Designing a small binder for a ribonuclease P protein

The target was the protein component of ribonuclease P from a Myxococcales bacterium, or possibly one domain of it. Ribonuclease P is the enzyme that trims the 5′ end of precursor tRNAs.

Target sequence: MTETFPKAHRLRFRRQFLRVQRRGRRFDGQHMFLFVARDRAKGRRFGFTVSKKVGKAVTRNQVRRRLREVVRMHRSLFPMGFHYVIVARPKAAKTTFQLLKQDLLQIAQRVSS

The starting design was a 78-residue minibinder: MTYKELTAELMANLNISIMVKIDEDTSIAFAPEETEDGKVYATAIELDKDNNILSHGNVVMDKDGNITLLESYEPEEE

Here is the predicted structure of the unmutated complex.
């Protein structure tokens, strides 16, 4: 077989949606916000999105890497059973690693509350 | 609610997230980031019926209810 596998999944939108659901929870901080959804696997999973307003790809990748490192170092502070999407605001590119960490960890505490 | 009405609601309330059911198996949550030039820029998060995140990305939504995908990502540690 010489066919390649399909490319990564892309978001697809239908012309209409069936109805509104209000299921997701959002927690806002100074440098990012966090979307929280239930994880069927009962573990913890993380997605990282950086606002297009942060800048060029190099800068956005640097911000994503710093957020990923905070999560790696402090994974146990994020409750089990959820899938998290961390969305970096433009300010995230202009702050220190320590302040970025403090902000994200404060958000994680609110998820537990 | 239509996409036009959804966009208007997100534009008016930048600190909320609204989830809509696309079909029997799929929902999409829209989390607005900011507005510019009569459009709302948002994170769109696709979920299955068990709330597992299938994908997420950046979108722009206009006042006519049109949604344009800017960038898409898959979840990590799957």
């Amino acid at each position: 077989m010489t066919e390649t596998f399909p490319k990564a999944h892309r978001l697809r939108f239908r012309r209409q949606f069936l109805r509104v659901q209000r299921r997701g929870r959002r927690f806002d901080g100074q440098h990012m916000f966090l979307f929280v959804a239930r994880d069927r696997a009962k573990g913890r999973r993380f997605g990282f999105t950086v606002s297009k307003k942060v800048g060029k790809a190099v800068t956005r990748n640097q911000v994503r890497r710093r957020l990923r490192e905070v999560v790696r170092m402090h994974r146990s502070l994020f409750p089990m059973g959820f899938h998290y999407v961390i969305v970096a605001r433009p300010k995230a590119a202009k702050t220190t690693f320590q302040l970025l960490k403090q902000d994200l960890l404060q958000i994680a505490q609110r998820v537990s509350s | 609610m239509t996409y036009k009405e959804l966009t208007a609601e997100l534009m008016a309330n930048l600190n909320i997230s609204i989830m809509v059911k696309i079909d029997e198996d799929t929902s999409i949550a829209f989390a607005p980031e900011e507005t510019e030039d009569g459009k709302v820029y948002a994170t769109a998060i696709e979920l299955d019926k068990d709330n597992n995140i299938l994908s997420h990305g950046n979108v722009v939504m206009d006042k006519d209810g049109n949604i344009t995908l800017l960038e898409s990502y898959e979840p990590e540690e799957e």

The site spanned target strands carrying Gln21, Phe33, Phe35, Thr49 and Val85, a loop containing Phe13, Phe17 and Val20, and basic residues such as Arg40, Lys52 and Lys53. All structures and effects described here came from a prediction model, and real binding may differ. Each variant was made from the best design so far, called the parent, and compared with it.

Incorporating Y3L was predicted not to alter affinity. The binder's Tyr3 had hydrogen-bonded to the backbone of target Arg14 and lain against Arg15, Gln16 and Phe17, whereas leucine found no stable partner. Those contacts were apparently dispensable or offset elsewhere. The parent was kept.

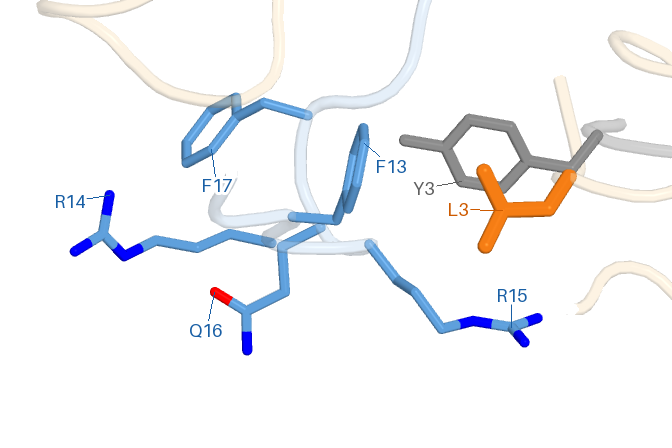
Y3L beside target Arg14, Arg15, Gln16 and Phe17, with the old side chain in gray, the new one in orange and target residues in blue. These views use one predicted model apiece and draw its polar contacts as dashes; the description keeps to bonds found in a majority of the models.

The combined V20W and A29V change seemed to hurt predicted binding. The binder's Val20 had rested on target Phe17 and Val20, but the tryptophan lay against Leu11 and Phe13 in a shifted pose. Binder position 29 still met target Phe35. The added bulk may have displaced the binder, though neither substitution could be blamed individually.

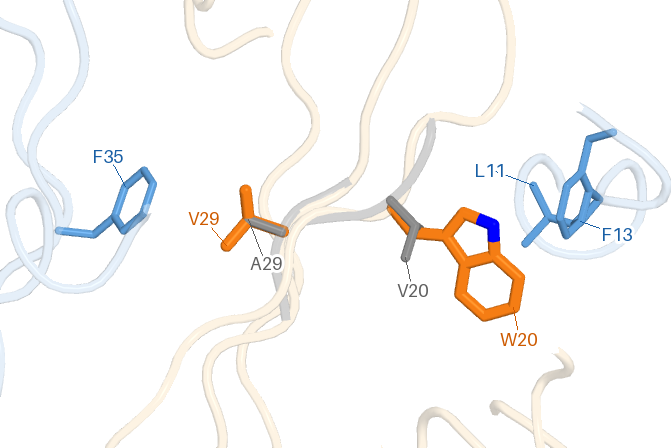
V20W and A29V near target Leu11, Phe13 and Phe35, with the old binder superimposed on the new pose.

Consider L6G with E74Y. Relative to the parent, the modelled affinity was lowered, and the variant could not be placed on the target with confidence. The binder's Leu6 had touched target Phe17, while its Glu74 had only grazed His9. Glycine removes a hydrophobic side chain and tends to destabilize helices, so damage to the binder's first helix was a plausible but unproven cause.

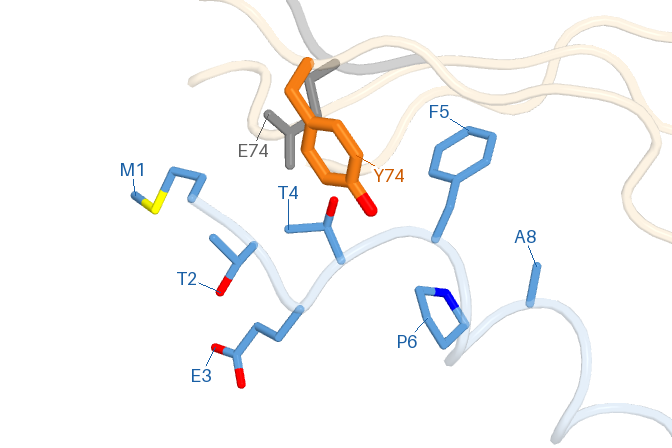
E74Y near target Thr4, Phe5, Pro6 and Ala8.

Incorporating A29E and A31I was expected to reduce affinity, and no reliable binding arrangement emerged. These binder alanines had sat against target Phe35 and Phe33, respectively. Small side chains let a strand approach aromatic rings closely, so a buried charge, extra bulk or both may have spoiled the fit.

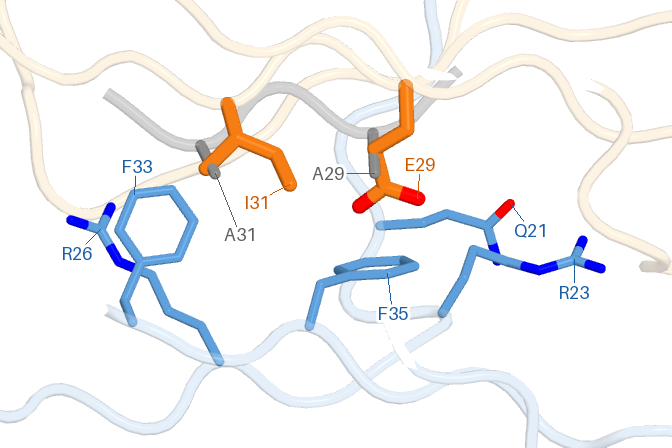
A29E and A31I near target Phe33 and Phe35.

The E71F change seemed to do nothing for predicted binding. The binder's Glu71 had formed salt bridges with target Lys52 and Arg60, and phenylalanine leaned on those same residues. Lysine and arginine have long hydrocarbon stems, so packing may have compensated for the lost charge pairing. Glutamate stayed.

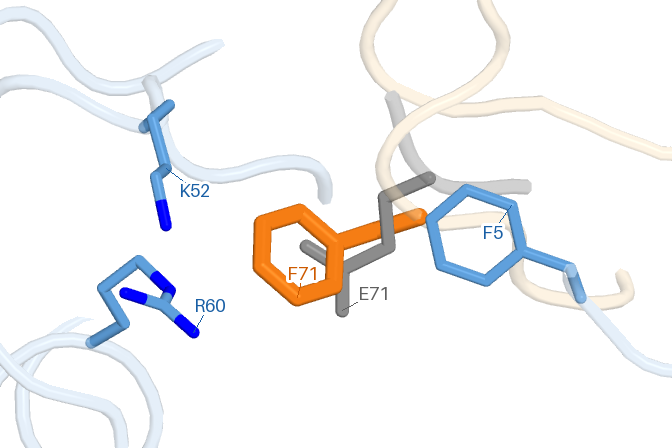
E71F beside target Lys52 and Arg60.

The next variant carried N58D, and its computed affinity fell below the parent's. The binder's Asn58 had nestled against target Lys52, but aspartate only brushed Ser51 and Lys53. The salt bridge from binder Glu71 to Lys52 also disappeared. An acid might look attractive beside lysines, yet here the neutral amide apparently fitted better.

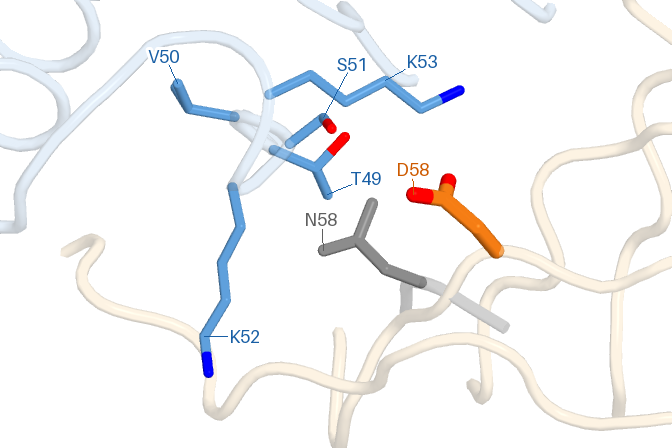
N58D near target Ser51, Lys52 and Lys53.

Incorporating E46H left the expected affinity about the same. The binder's Glu46 had hydrogen-bonded to target His9 and touched Leu11. Histidine kept neither contact, and the pose moved, suggesting that this attachment mattered little. The starting design remained the parent.

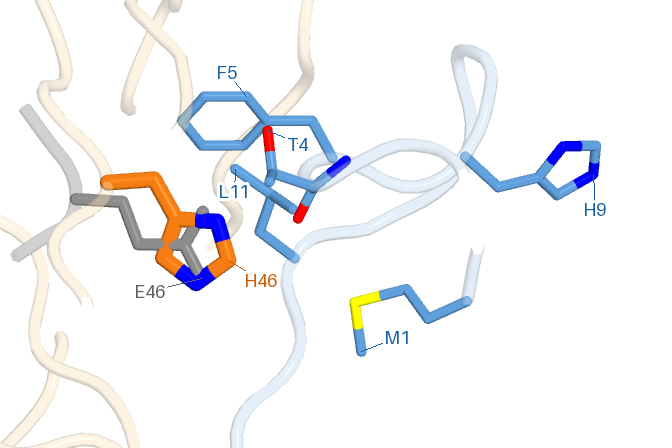
E46H near target His9 and Leu11.

The paired M19Q and N52V change seemed to help predicted binding. The binder's Met19 had paired its backbone with target Gln21 and packed against Gln21 and Arg23. Glutamine extended the backbone pairing to Arg22 and made further hydrogen bonds with Gln21 and Arg22, as suits an amide beside a polar strand edge. At binder position 52, a hydrogen bond to target Arg45 gave way to valine packing against Arg40. Either substitution could have supplied the gain, and both entered the new parent.

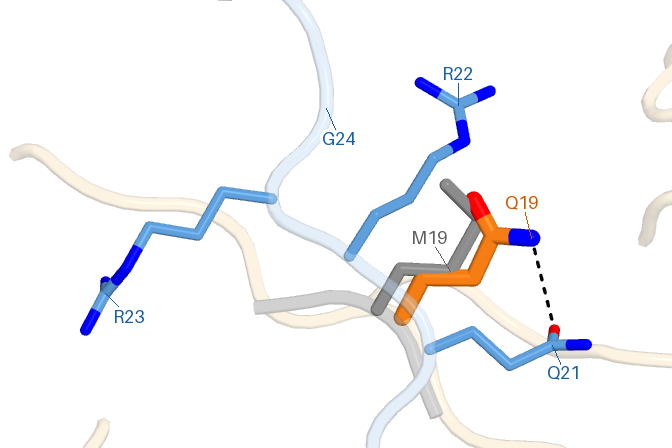
M19Q alongside target Gln21, Arg22 and Arg23.

Consider S17G. Against the new parent, predicted affinity dropped sharply. The binder's Ser17 had hydrogen-bonded to the backbone of target Gly24 and touched Phe35. Glycine still bonded to Gly24 through its backbone but had no side chain to offer the ring. Lost packing and a more flexible loop probably explained the cost.

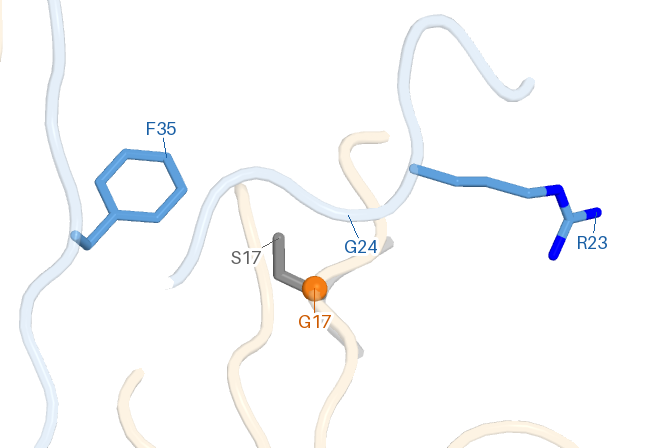
S17G near target Gly24 and Phe35.

Incorporating S27N and A29F was predicted to reduce affinity. The binder's Ser27 had hydrogen-bonded to target Gln21, which asparagine scarcely reached. Phenylalanine at binder position 29 still met target Phe35, but binder Glu33 lost its packing against Phe33 and Val87. The larger residues may have pushed the surfaces apart, although their separate effects were unknown.

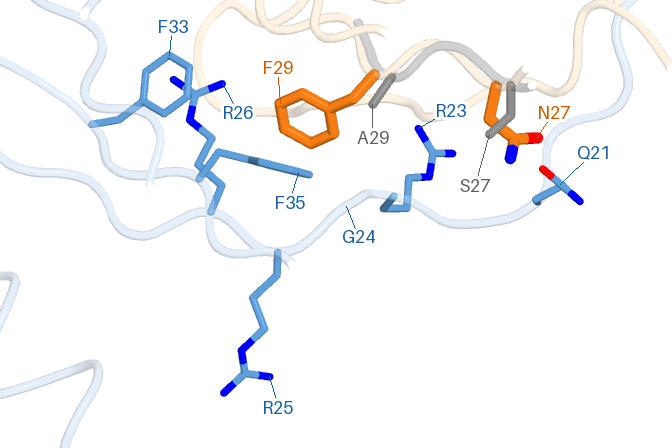
S27N and A29F near target Gln21, Phe33 and Phe35.

The V20W change, this time alone, seemed to hurt modelled binding. In this parent, binder Val20 lay against target Leu18 and Val20. Tryptophan met Gln16 instead, and the binder's first residues lost contacts with Phe17 and Leu18. Both variants with tryptophan here had fared worse, suggesting that this spot suited a compact hydrophobic residue.

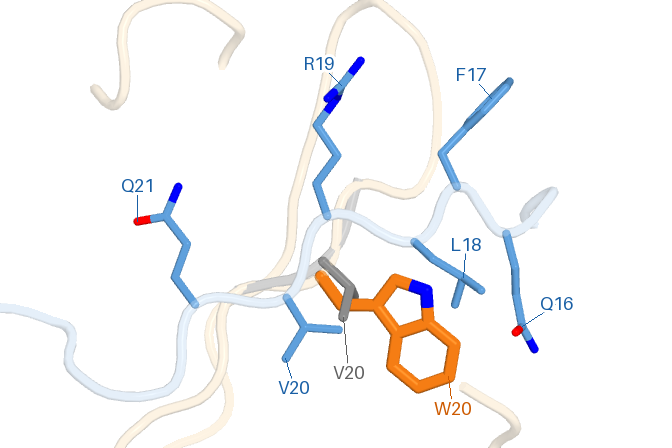
V20W near target Gln16, Leu18 and Val20.

Consider S17A. Relative to the parent, the computed affinity was raised. Like serine, the binder's new alanine hydrogen-bonded to target Gly24, using its backbone to do so, and touched Phe35. It also packed against Gly24 and Arg26. A methyl group apparently supplied the packing that glycine lacked, without a hydroxyl to accommodate beside the ring. This variant became the parent.

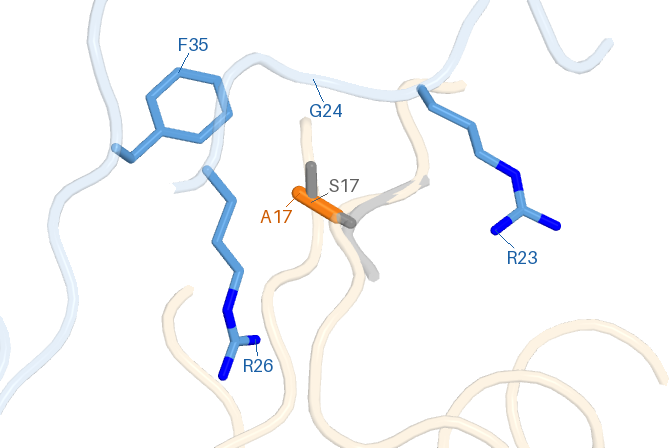
S17A among target Gly24, Arg26 and Phe35.

Incorporating V52Y and H56F was expected to boost affinity. The binder's Val52 had touched only target Arg40, whereas tyrosine spread across Arg38, Asp39 and Arg40. Binder Phe56 covered Gly47, Thr49 and Val85 on the target, just as histidine had, but its less polar ring may have suited that largely nonpolar patch better. Their contributions could not be separated, and both were carried forward.

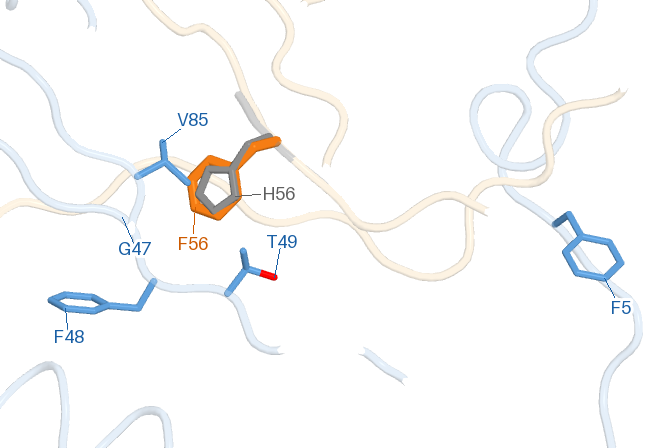
H56F against target Gly47, Thr49 and Val85.

The E34R and L70N change seemed to make little difference to predicted binding. Arginine at binder position 34 retained glutamate's hydrogen bond to target Ser51 and its packing on Lys53, but lost Pro90. Binder Asn70 touched target Lys52, as leucine had. Even a charge reversal beside a lysine was tolerated in this pair, perhaps because the main contacts survived. Neither substitution was adopted.

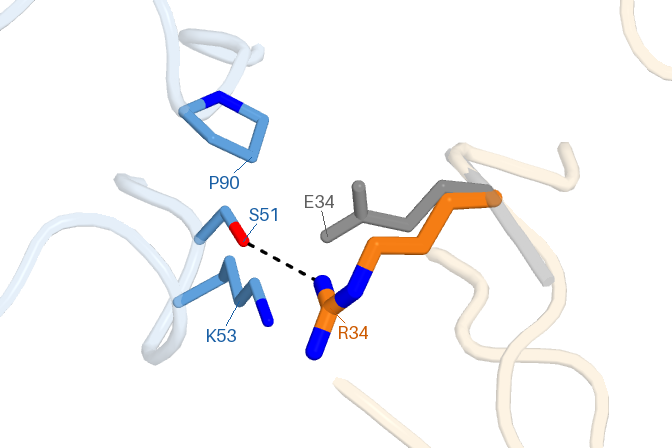
E34R near target Ser51, Lys53 and Pro90.

With L14I, the modelled affinity was neither raised nor lowered. Leucine and isoleucine at this binder position both hydrogen-bonded to target Arg26 through the backbone, a contact that a similar side chain would be expected to preserve. Leucine was retained.

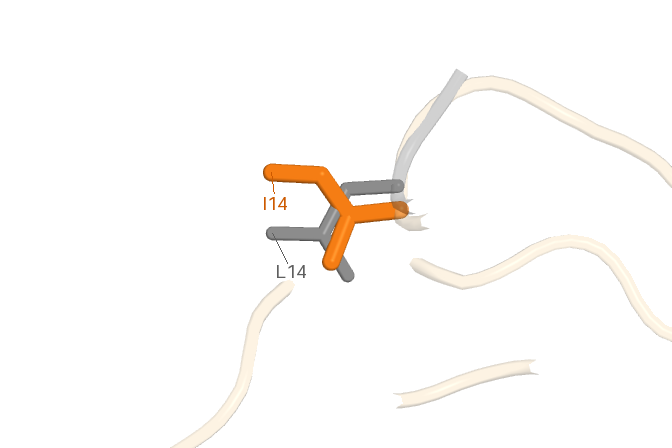
L14I in the binder, with no target residue close enough to be drawn.

Incorporating E36Q and I67L was predicted to leave affinity essentially unchanged. The salt bridge from binder Glu36 to target Lys53 became a hydrogen bond from glutamine. Binder Ile67 had barely reached target Leu11, while leucine settled against Phe13. These modest exchanges were either unimportant or cancelled out, and the parent stood.

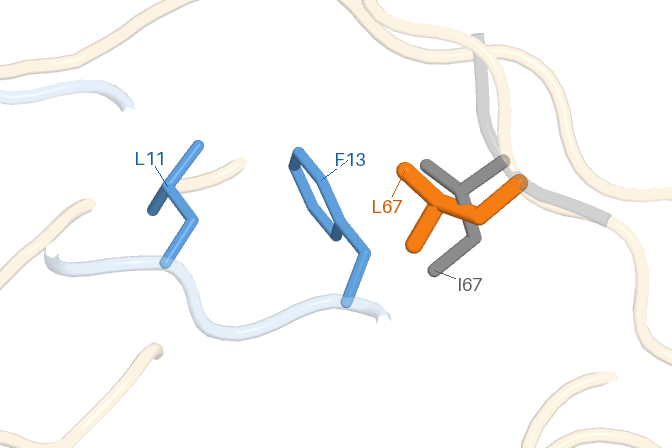
I67L near target Leu11 and Phe13.

The I67T change seemed to have no real effect on computed binding and was not kept. Like leucine, the binder's threonine touched target Phe13 in place of isoleucine's glancing contact with Leu11. Tolerance of a smaller, more polar residue suggested that this position contributed little.

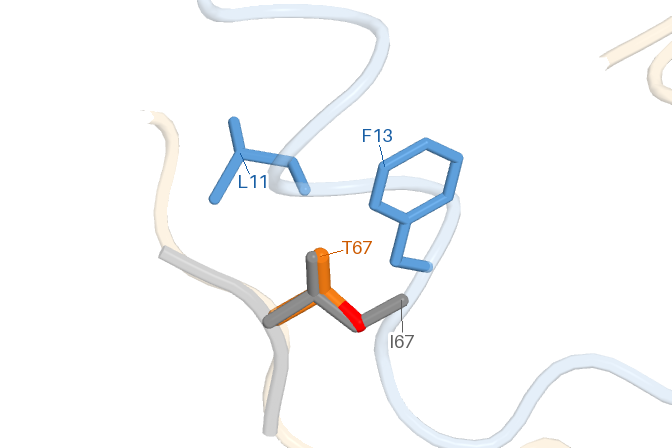
I67T near target Leu11 and Phe13.

Consider S27H with I45Y. Relative to the parent, predicted affinity was greatly lowered, and the model found no convincing placement for the binder. Its Ser27 had hydrogen-bonded to target Gln21, and its Ile45 had packed against Phe35. Introducing rings at both positions probably overcrowded the interface, though either might have been responsible.

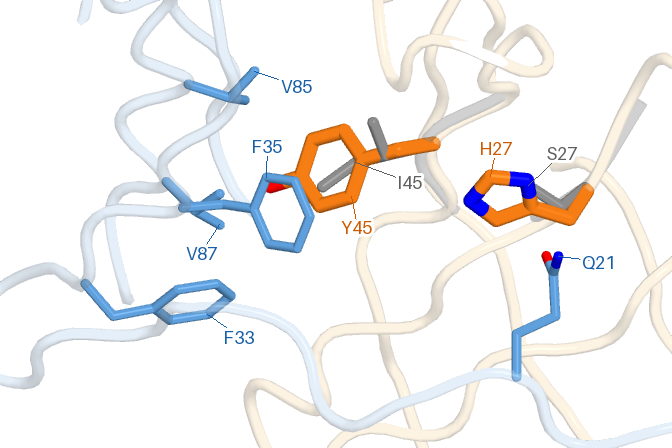
S27H and I45Y near target Gln21, Phe33 and Phe35, with the variant superimposed on the parent's pose.

Incorporating A17L was expected to reduce affinity. The binder's leucine kept alanine's backbone hydrogen bond to target Gly24 and its contact with Phe35, but no longer packed against Gly24. Farther away, binder Glu34 lost its hydrogen bond to target Ser51. Taken with glycine and serine, this suggested a space best filled by a single methyl group.

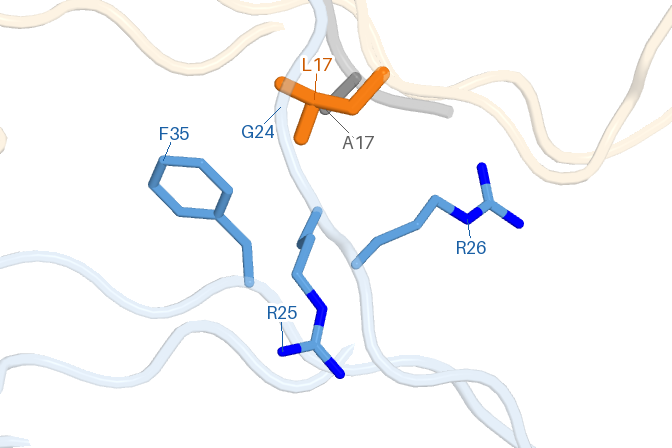
A17L near target Gly24, Arg26 and Phe35.

The best design overall was therefore the variant that introduced V52Y and H56F. It differed from the start by S17A, M19Q, N52Y and H56F, had a confidently modelled interface, and was predicted to bind far better.

Final sequence: MTYKELTAELMANLNIAIQVKIDEDTSIAFAPEETEDGKVYATAIELDKDNYILSFGNVVMDKDGNITLLESYEPEEE

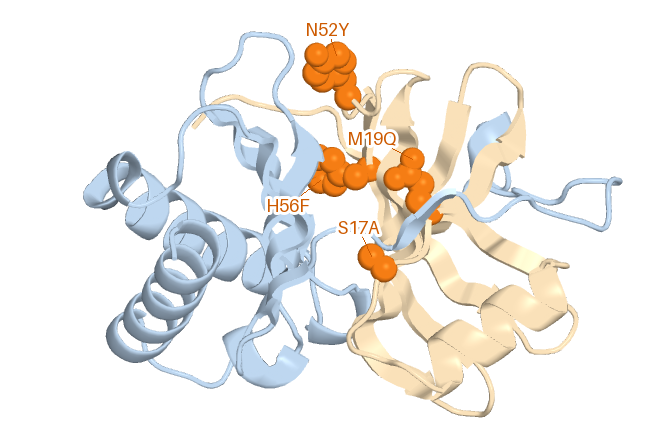
The final complex, with the target in pale blue, the binder in pale orange and side chains that differ from the start as orange spheres.

For this target, the predictions favored a close fit around its Phe33 and Phe35, together with backbone pairing along its Arg19 to Gly24 stretch. The clearest preference was for alanine at binder position 17, where glycine cost a great deal, leucine also fared worse and serine fell short. A compact valine at binder position 20 suited target Leu18 and Val20, and neutral Asn58 was preferred to aspartate beside target Lys52.

Evidence from paired substitutions was less direct. It favored a polar glutamine at binder position 19 along target Gln21 and Arg22, and aromatic rings at 52 and 56, over the target's Arg38 to Arg40 segment and its Gly47, Thr49 and Val85 patch. It also supported keeping the binder's small Ser27, Ala29 and Ala31 and its aliphatic Ile45. Binder positions 3, 14, 34, 36, 46, 67, 70 and 71 tolerated the replacements tried. The predictions argued against crowding the target's central phenylalanines, placing tryptophan at binder position 20, and assuming that an added acid would help simply because the target was basic.